Researcher: The target is an ABC transporter ATPase from Saprospiraceae, or possibly one domain of it: MRNLLAFPDESRVWIYQADRPFEDGDIPKINADIESFCTQWTSHNHELKAIGGVMHDLFVVLVVDETNSSASGCSIDKSVSFVKSLELKYGRKLLERNNVAWLDQDEQLQITPLACLKAVVESGRVKMDTRVFDNLVTTRKDYISRWTVPLGESWMKRFVK

The starting design is a 70-residue minibinder: GIIEIIEEIIRILRKIYYSLFMKLLRRDQEKKEKGKGKKEEEIIEALIEITDALIRIRDALQKILDKLKQ

This is the structural model for those sequences.
């Protein structure tokens, strides 16, 4: 992931959140699988660049720079197929959007089912200024600046009304 | 036990890596010129190397423990 500094702000980003954190011993293996996939994903077009990695022991992040490409071969279908292979290999669900990841007062990552978000807000564990992960960001620019946002400024606010 | 301590250290190092990596990206985004986070890049590289070494040590210790339980 350290080469993300060299990617343009308009690079495309996909974020896949696991249903629970990956096992510590699996994370290096997952990162190696992601590196191999990114190499294969762009192997047919030397103008394409891709990178990815595990973030926060919970997210698979993929980034593609297509800005110099005369033809795109990096399809969402191939990335979904790869992510399905990670689900089977590591026993996680990565394609569901049923969970909200958020940061508590101690900056510790917490996971709450979206269906339970209203109840967690009513209990006081989560507030409108609690930072939540917006996995729907699509660019490197927004990944850096808007991946975590206050709940009250997020699309998830609608689920707590 | 020693295995649990090593695993906790690895988890702490990953948290530091995640936080520092995002700070590096934000710092770079806020400036016209990229690449002004060389110190942070060096620290990140060291964290990766230390983490990899600890994982190898943890795996070796686990194998020894497994043999002693036979």
């Amino acid at each position: 992931m350290r080469n993300l500094l060299a990617f343009p702000d308009e690079s495309r980003v996909w974020i896949y959140q696991a249903d629970r954190p990956f096992e510590d011993g699996d994370i290096p293996k997952i990162n190696a699988d992601i590196e191999s996939f990114c190499t294969q994903w762009t192997s047919h077009n030397h103008e394409l660049k891709a990178i990815g990695g595990v973030m926060h022991d919970l997210f698979v992040v993929l980034v593609v720079d297509e800005t110099n490409s005369s033809a795109s071969g990096c399809s969402i279908d191939k990335s979904v197929s790869f992510v399905k292979s990670l689900e089977l290999k590591y026993g996680r669900k990565l394609l569901e959007r049923n969970n909200v990841a958020w940061l508590d007062q101690d900056e510790q990552l917490q996971i709450t089912p979206l269906a339970c978000l209203k109840a967690v807000v009513e209990s006081g564990r989560v507030k409108m200024d609690t930072r939540v992960f917006d996995n729907l960001v699509t660019t490197r620019k927004d990944y850096i600046s808007r991946w975590t946002v206050p709940l009250g400024e997020s699309w998830m606010k609608r689920f707590v009304k | 036990g020693i295995i649990e301590i090593i695993e906790e250290i690895i988890r702490i190092l990953r948290k530091i890596y995640y936080s520092l990596f995002m700070k590096l990206l934000r710092r770079d985004q806020e400036k016209k010129e990229k690449g002004k986070g060389k110190k942070e890049e060096e620290i990140i590289e060291a964290l990766i190397e230390i983490t990899d070494a600890l994982i190898r040590i943890r795996d070796a210790l686990q194998k020894i423990l497994d043999k002693l339980k036979q």

How does it sit on the target?

Modeller: Mostly through its first helix. Binder Arg14 forms salt bridges with target Asp24 and Asp57, and binder Tyr18 hydrogen-bonds to that same Asp57. Further along, binder Phe21, Met22, Leu24 and Leu25 cover a hydrophobic surface made of target Met1, Leu4, Leu5, Met55, Tyr143, Ile144 and Trp147. However plausible, all structures and binding effects here are computed, not measured.

Researcher: How does Ile48 to Lys, in the binder's second helix, alter the interaction?

Modeller: The predicted interaction is essentially unaltered. Ile48 only grazes target Arg2, and lysine finds no lasting partner, so there seems little to lose. Binder Arg26 gains a hydrogen bond to the backbone of target Ile144, but the starting design remains the parent sequence.

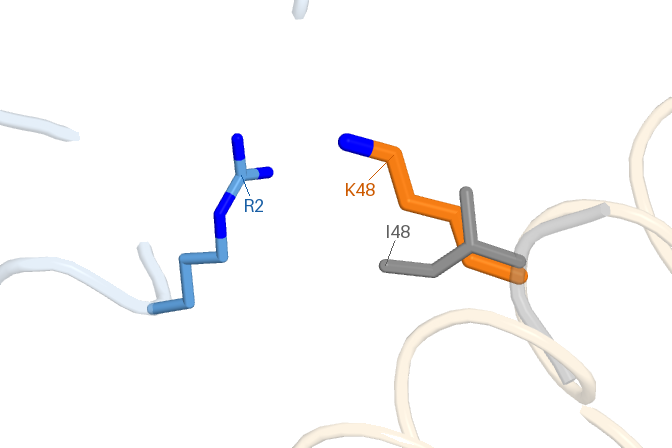
Ile48 to Lys beside target Arg2, with the old side chain gray, the new one orange and target residues blue. In every panel, a dashed line is a polar contact in that particular model; the text goes by what most predictions agree on, which may be fewer bonds.

Researcher: Is Phe21 to Val, in the first helix, a gain or a loss?

Modeller: A large predicted loss. Phe21 rests against target Met1, Leu4 and Met55, whereas the mutant cannot be placed reliably on the target. Valine branches close to the backbone and suits helices poorly, which may matter more than losing the ring.

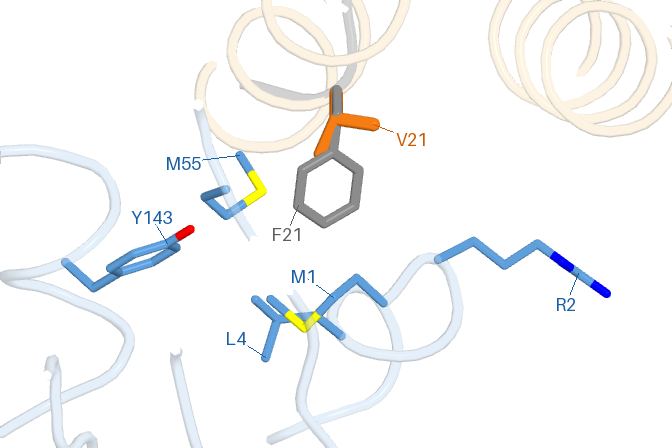
Phe21 to Val, overlaid on the parent pose near target Met1, Leu4 and Met55.

Researcher: Does Arg26 to Lys tend to improve or spoil binding?

Modeller: It is predicted to do neither. Both side chains reach from the first helix to lie against target Ile144, presumably because each has a long hydrocarbon stem beneath its positive tip.

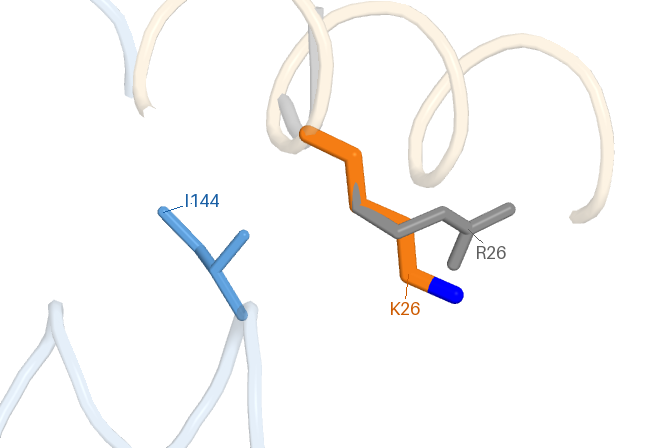
Arg26 to Lys beside target Ile144.

Researcher: What do Tyr18 to Lys and Gln29 to Val do together?

Modeller: The modelled interaction is greatly diminished, with no dependable pose. Tyr18 lies along target Met55, His56 and Asp57, hydrogen-bonding to the aspartate's backbone and side chain. Binder Gln29 touches target Ile144 and bonds to the backbone of target Lys141. Lysine is a poor mimic of tyrosine's ring and hydroxyl, but either mutation could be responsible.

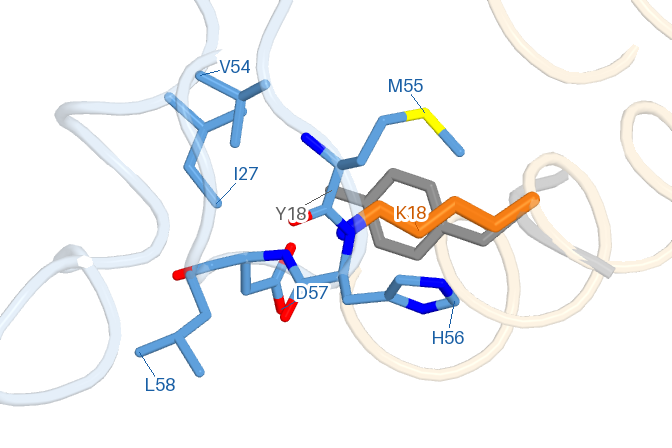
Tyr18 to Lys, overlaid on the parent pose near target Met55, His56 and Asp57.

Researcher: Is Ile16 to Arg with Lys31 to Ala a gain or a loss?

Modeller: A heavy loss in the prediction, which offers no trustworthy placement. Neither of these first-helix positions steadily touches the target in the parent sequence, so the contacts don't explain it.

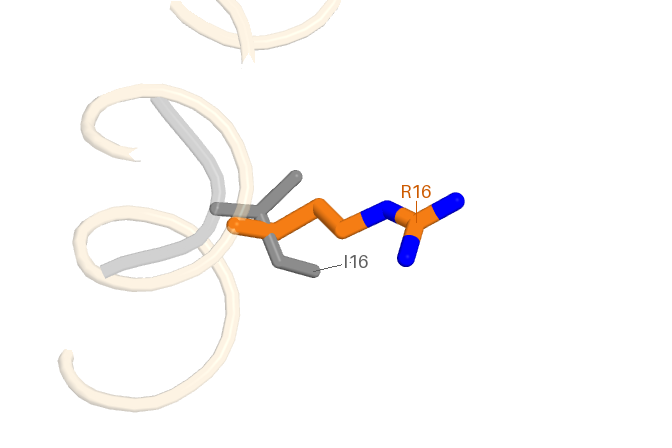
Ile16 to Arg, overlaid on the parent pose, with no target residue close enough to draw.

Researcher: Does Gln29 to Leu with Lys31 to Ala improve or spoil binding?

Modeller: It is predicted to improve it greatly, and this mutant becomes the parent sequence. Leu29 gives up glutamine's hydrogen bond to the target Lys141 backbone but stays against target Ile144, a natural partner for a hydrophobic side chain. Position 31 remains out of contact, though alanine may steady the helix. Neither mutation can take sole credit, but tolerance of Ala31 here points to Arg16 as the earlier problem.

Elsewhere, binder Arg26 gains a hydrogen bond to the target Ile144 backbone, and binder Ile55 leaves target Pro28. The improvement comes despite binder Lys32 and Glu33 approaching like charges, target Arg140 and Asp9 respectively.

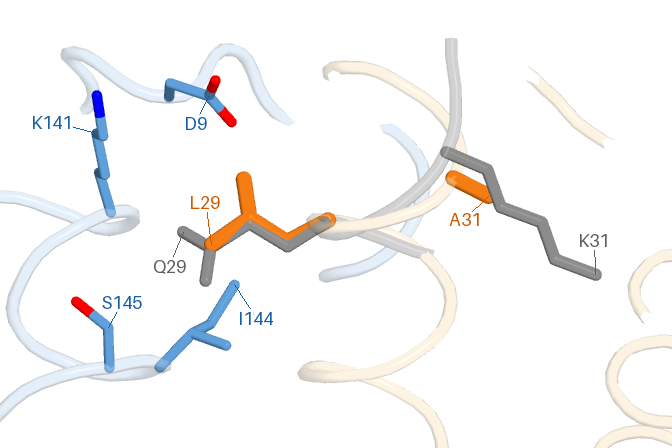
Gln29 to Leu and Lys31 to Ala, with target Asp9, Lys141, Ile144 and Ser145.

Researcher: How does Leu29 to Tyr alter the interaction?

Modeller: It is sharply diminished in the model. Tyrosine keeps the contact with target Ile144 and also reaches target Lys141, while binder Leu25 picks up target Tyr143. However, binder Glu33 loses its salt bridge to that lysine. The larger ring may crowd this spot, so extra contact need not mean a better fit.

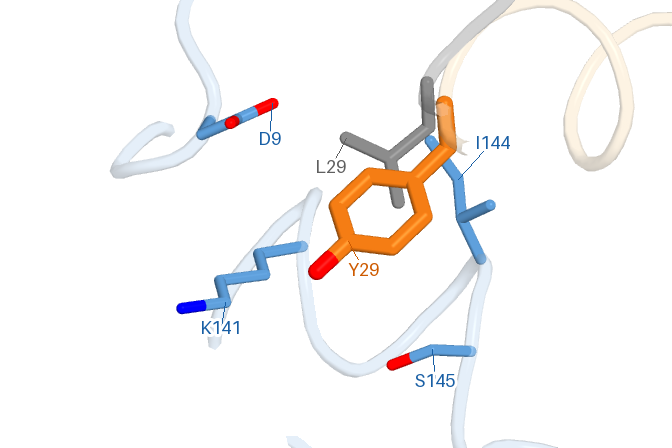
Leu29 to Tyr near target Lys141 and Ile144.

Researcher: Is Arg26 to Gln with Asp28 to Tyr a gain or a loss?

Modeller: A large computed loss. Gln26 lacks arginine's backbone hydrogen bond and only brushes target Ile144 and Ser145. Tyr28 still meets target Leu5, but the binder shifts: its Arg14, Phe21 and Leu24 come away from target Ile27, Met55 and Leu5 respectively. New contacts, including a salt bridge from binder Lys23 to target Glu107, apparently fail to compensate.

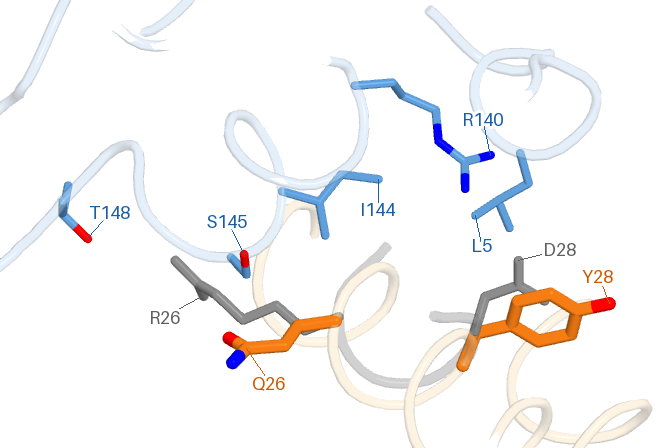
Arg26 to Gln and Asp28 to Tyr, with target Leu5, Arg140, Ile144 and Ser145.

Researcher: Does Lys15 to Glu with Leu24 to Gln improve or spoil binding?

Modeller: It is expected to spoil it badly, and no reliable pose emerges. In the parent sequence, Lys15 skims target Gln108 and Leu24 sits against target Leu5. Making that hydrophobic contact polar is a plausible cause, though the charge reversal could also contribute.

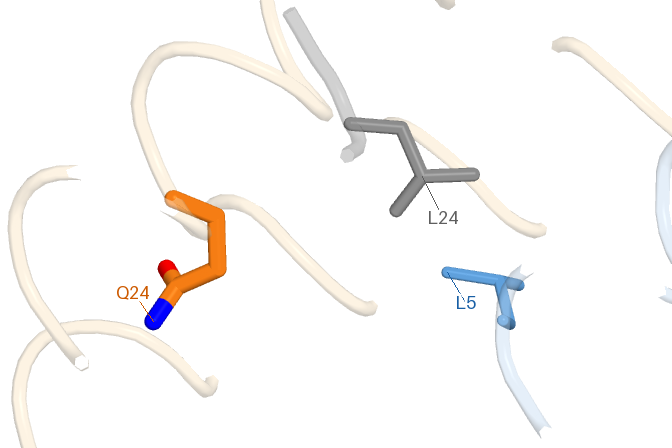
Leu24 to Gln, overlaid on the parent pose beside target Leu5.

Researcher: What does Arg11 to Asp do to the interaction?

Modeller: The predicted interaction is severely diminished, leaving the binder's placement uncertain. Arg11, in the first helix, forms a salt bridge with target Asp24. Aspartate would probably turn that attraction into repulsion.

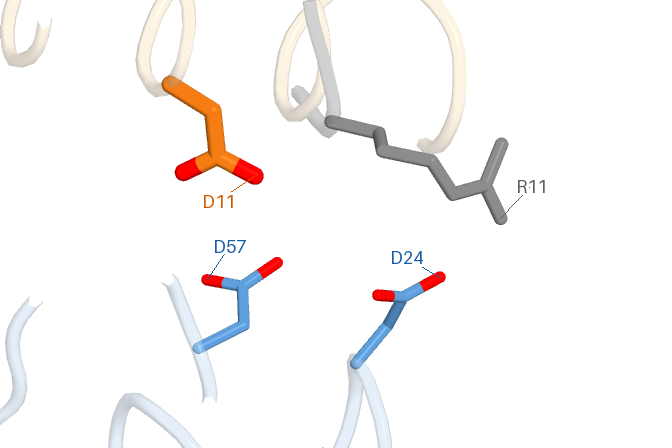
Arg11 to Asp, overlaid on the parent pose near target Asp24 and Asp57.

Researcher: Is Asp28 to Leu a gain or a loss?

Modeller: A large loss, as modelled. Aspartate rests on target Leu5, whereas leucine hardly reaches it. Binder Leu24 also loses that residue, and binder Phe21 loses target Met55, just as in the Tyr28 mutant. This suggests that a bulkier, less polar residue here unsettles the neighbouring packing.

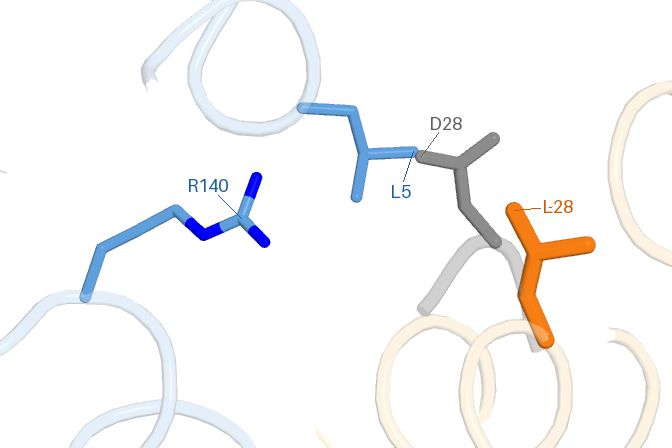
Asp28 to Leu with target Leu5 and Arg140.

Researcher: Does Glu8 to Lys, early in the first helix, improve or spoil binding?

Modeller: It tends to spoil predicted binding. Neither side chain has a steady target partner. Among the changes elsewhere, binder Arg26 loses its hydrogen bond to the target Ile144 backbone, but the contacts give no clear cause.

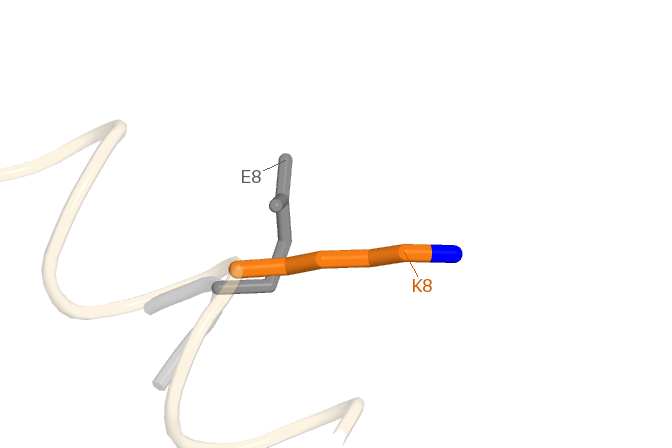
Glu8 to Lys, with no target residue close enough to draw.

Researcher: How does Arg58 to Met, in the second helix, alter the interaction?

Modeller: The predicted interaction is enhanced, and Met58 joins Leu29 and Ala31 in the parent sequence. Neither arginine nor methionine holds a target contact, so the effect is presumably indirect. Binder Arg11 now nestles against target Asp24 and binder Ile48 against target Arg2, although binder Arg26 loses its backbone hydrogen bond to target Ile144.

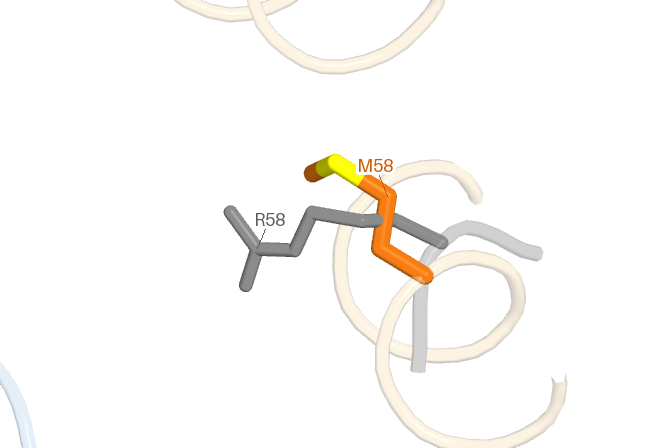
Arg58 to Met, with no target residue within drawing range.

Researcher: Is Arg14 to Val a gain or a loss?

Modeller: A major predicted loss, without a credible pose. Arg14 bridges target Asp24 and Asp57 while leaning on target Ile27. Valine has neither the charge nor the reach, which probably leaves this acidic patch poorly matched.

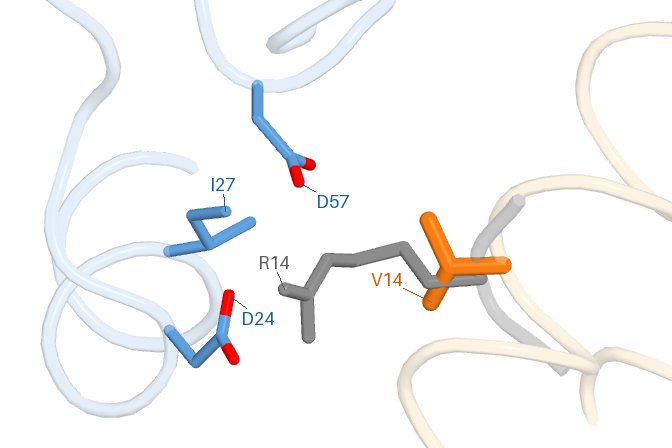
Arg14 to Val, overlaid on the parent pose near target Asp24, Ile27 and Asp57.

Researcher: Does Arg27 to Leu improve or spoil binding?

Modeller: Neither, by the prediction. Although position 27 is on the first helix, neither side chain steadily engages the target, which may explain the indifference. The parent sequence keeps arginine.

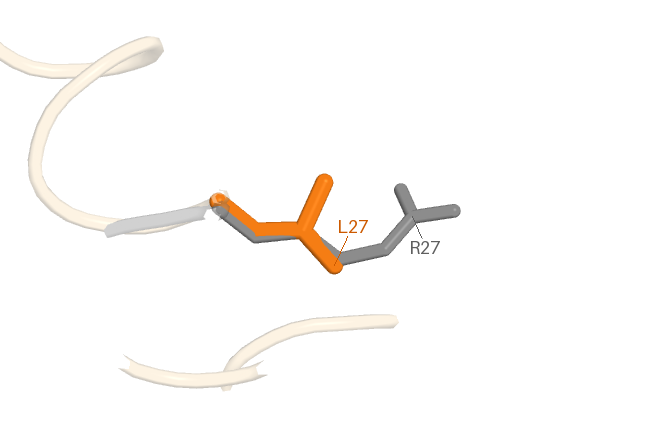
Arg27 to Leu, with no target residue near enough to show.

Researcher: How does Phe21 to Ala alter the interaction?

Modeller: It leaves the modelled interaction about the same. Alanine keeps target Met1 but loses target Leu4 and Met55, and binder Leu25 parts from target Leu5. The ring thus looks dispensable. Alanine favours helices, so this fits the idea that valine's trouble is its shape, although that mutant has a different parent sequence. Phe21 stays.

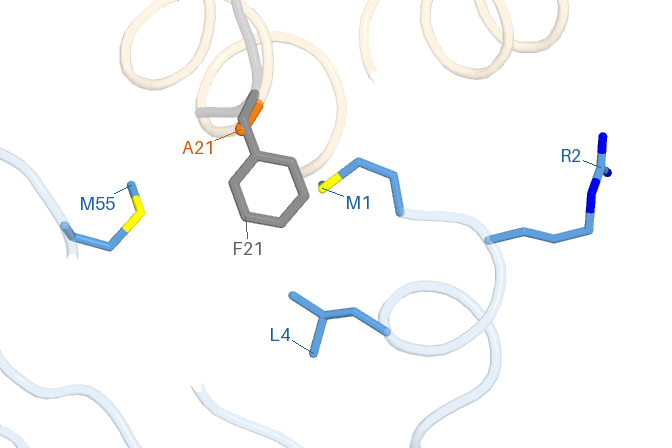
Phe21 to Ala with target Met1, Arg2, Leu4 and Met55.

Researcher: Is Tyr17 to Glu with Phe21 to Tyr a gain or a loss?

Modeller: A predicted loss. Glu17 gives up a glancing contact with target Met1. Tyr21 hydrogen-bonds to that methionine's backbone and touches target Met1, Arg2 and Met55, but no longer Leu4. Binder Arg11 also loses its packing against target Asp24. The added polarity may suit this largely hydrophobic area poorly, but the two effects can't be separated.

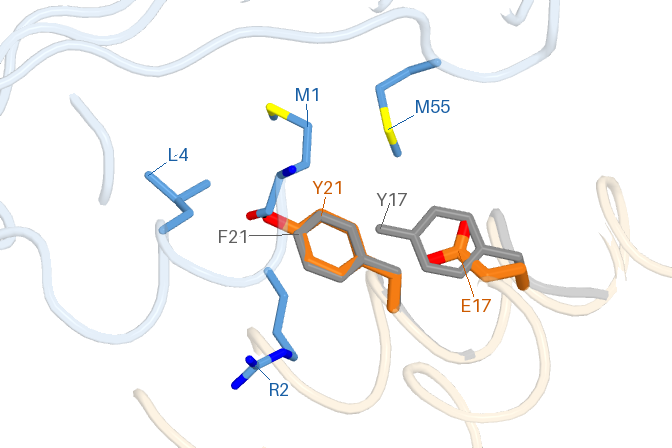
Tyr17 to Glu and Phe21 to Tyr, with target Met1, Arg2, Leu4 and Met55.

Researcher: Does Arg11 to Lys with Ile48 to Met improve or spoil binding?

Modeller: It is expected to do neither, so the parent sequence stands. Lys11 loses the salt bridge but still lies against target Asp24, and Met48 touches target Arg2 and Leu5 as isoleucine does. Keeping a positive charge at one site and a hydrophobic chain at the other seems sufficient.

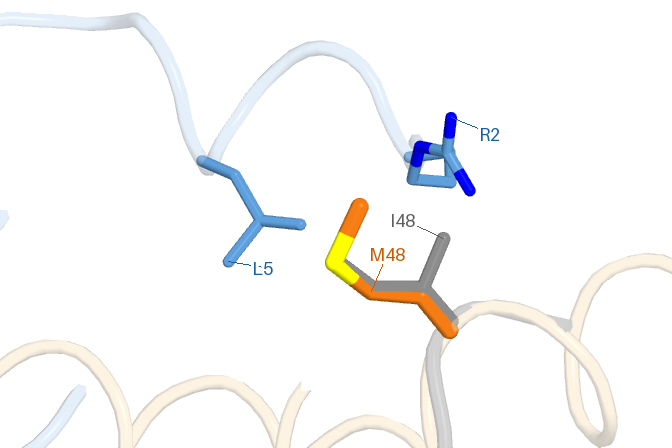
Ile48 to Met with target Arg2 and Leu5.

Researcher: Which design is best overall?

Modeller: The one carrying Gln29 to Leu, Lys31 to Ala and Arg58 to Met, predicted to bind far better than the start: GIIEIIEEIIRILRKIYYSLFMKLLRRDLEAKEKGKGKKEEEIIEALIEITDALIRIMDALQKILDKLKQ

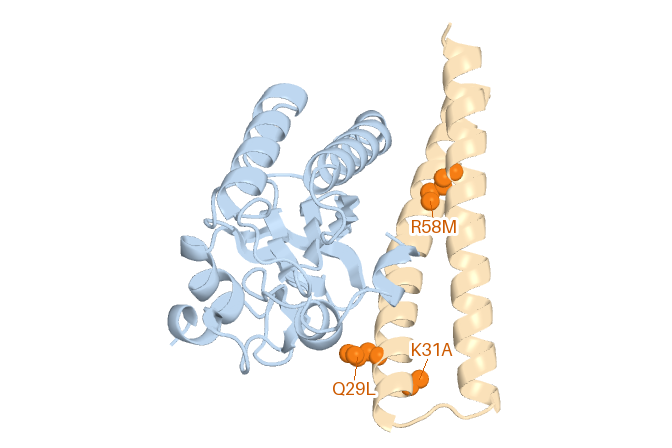
The whole final complex, with the target pale blue, the binder pale orange and the side chains that differ from the start as orange spheres.

Researcher: What does this target want from a binder?

Modeller: The predictions favour a helix that pairs positive charge with a hydrophobic face. Binder Arg14 and a positive residue at 11 suit the acidic patch around target Asp24 and Asp57, with binder Tyr18 adding packing and hydrogen bonds. Binder positions 21, 22, 24 and 25 cover the hydrophobic surface, where 21 accepts phenylalanine or alanine, and Met22 and Leu25 are supported by contacts alone. Aspartate is preferred at binder position 28, as is Leu29 against target Ile144 in combination with binder Ala31. Binder Met58 appears to help from outside the interface, while 27 and 48 tolerate the changes tried and 26 accepts lysine.

In the binder, the predictions disfavour aspartate at 11, valine at 14 or 21, leucine at 28, tyrosine at 29 and lysine at 8. Arg16, Glu17, Lys18, Tyr21 and Gln24 also warrant caution, though that evidence comes only from paired mutations.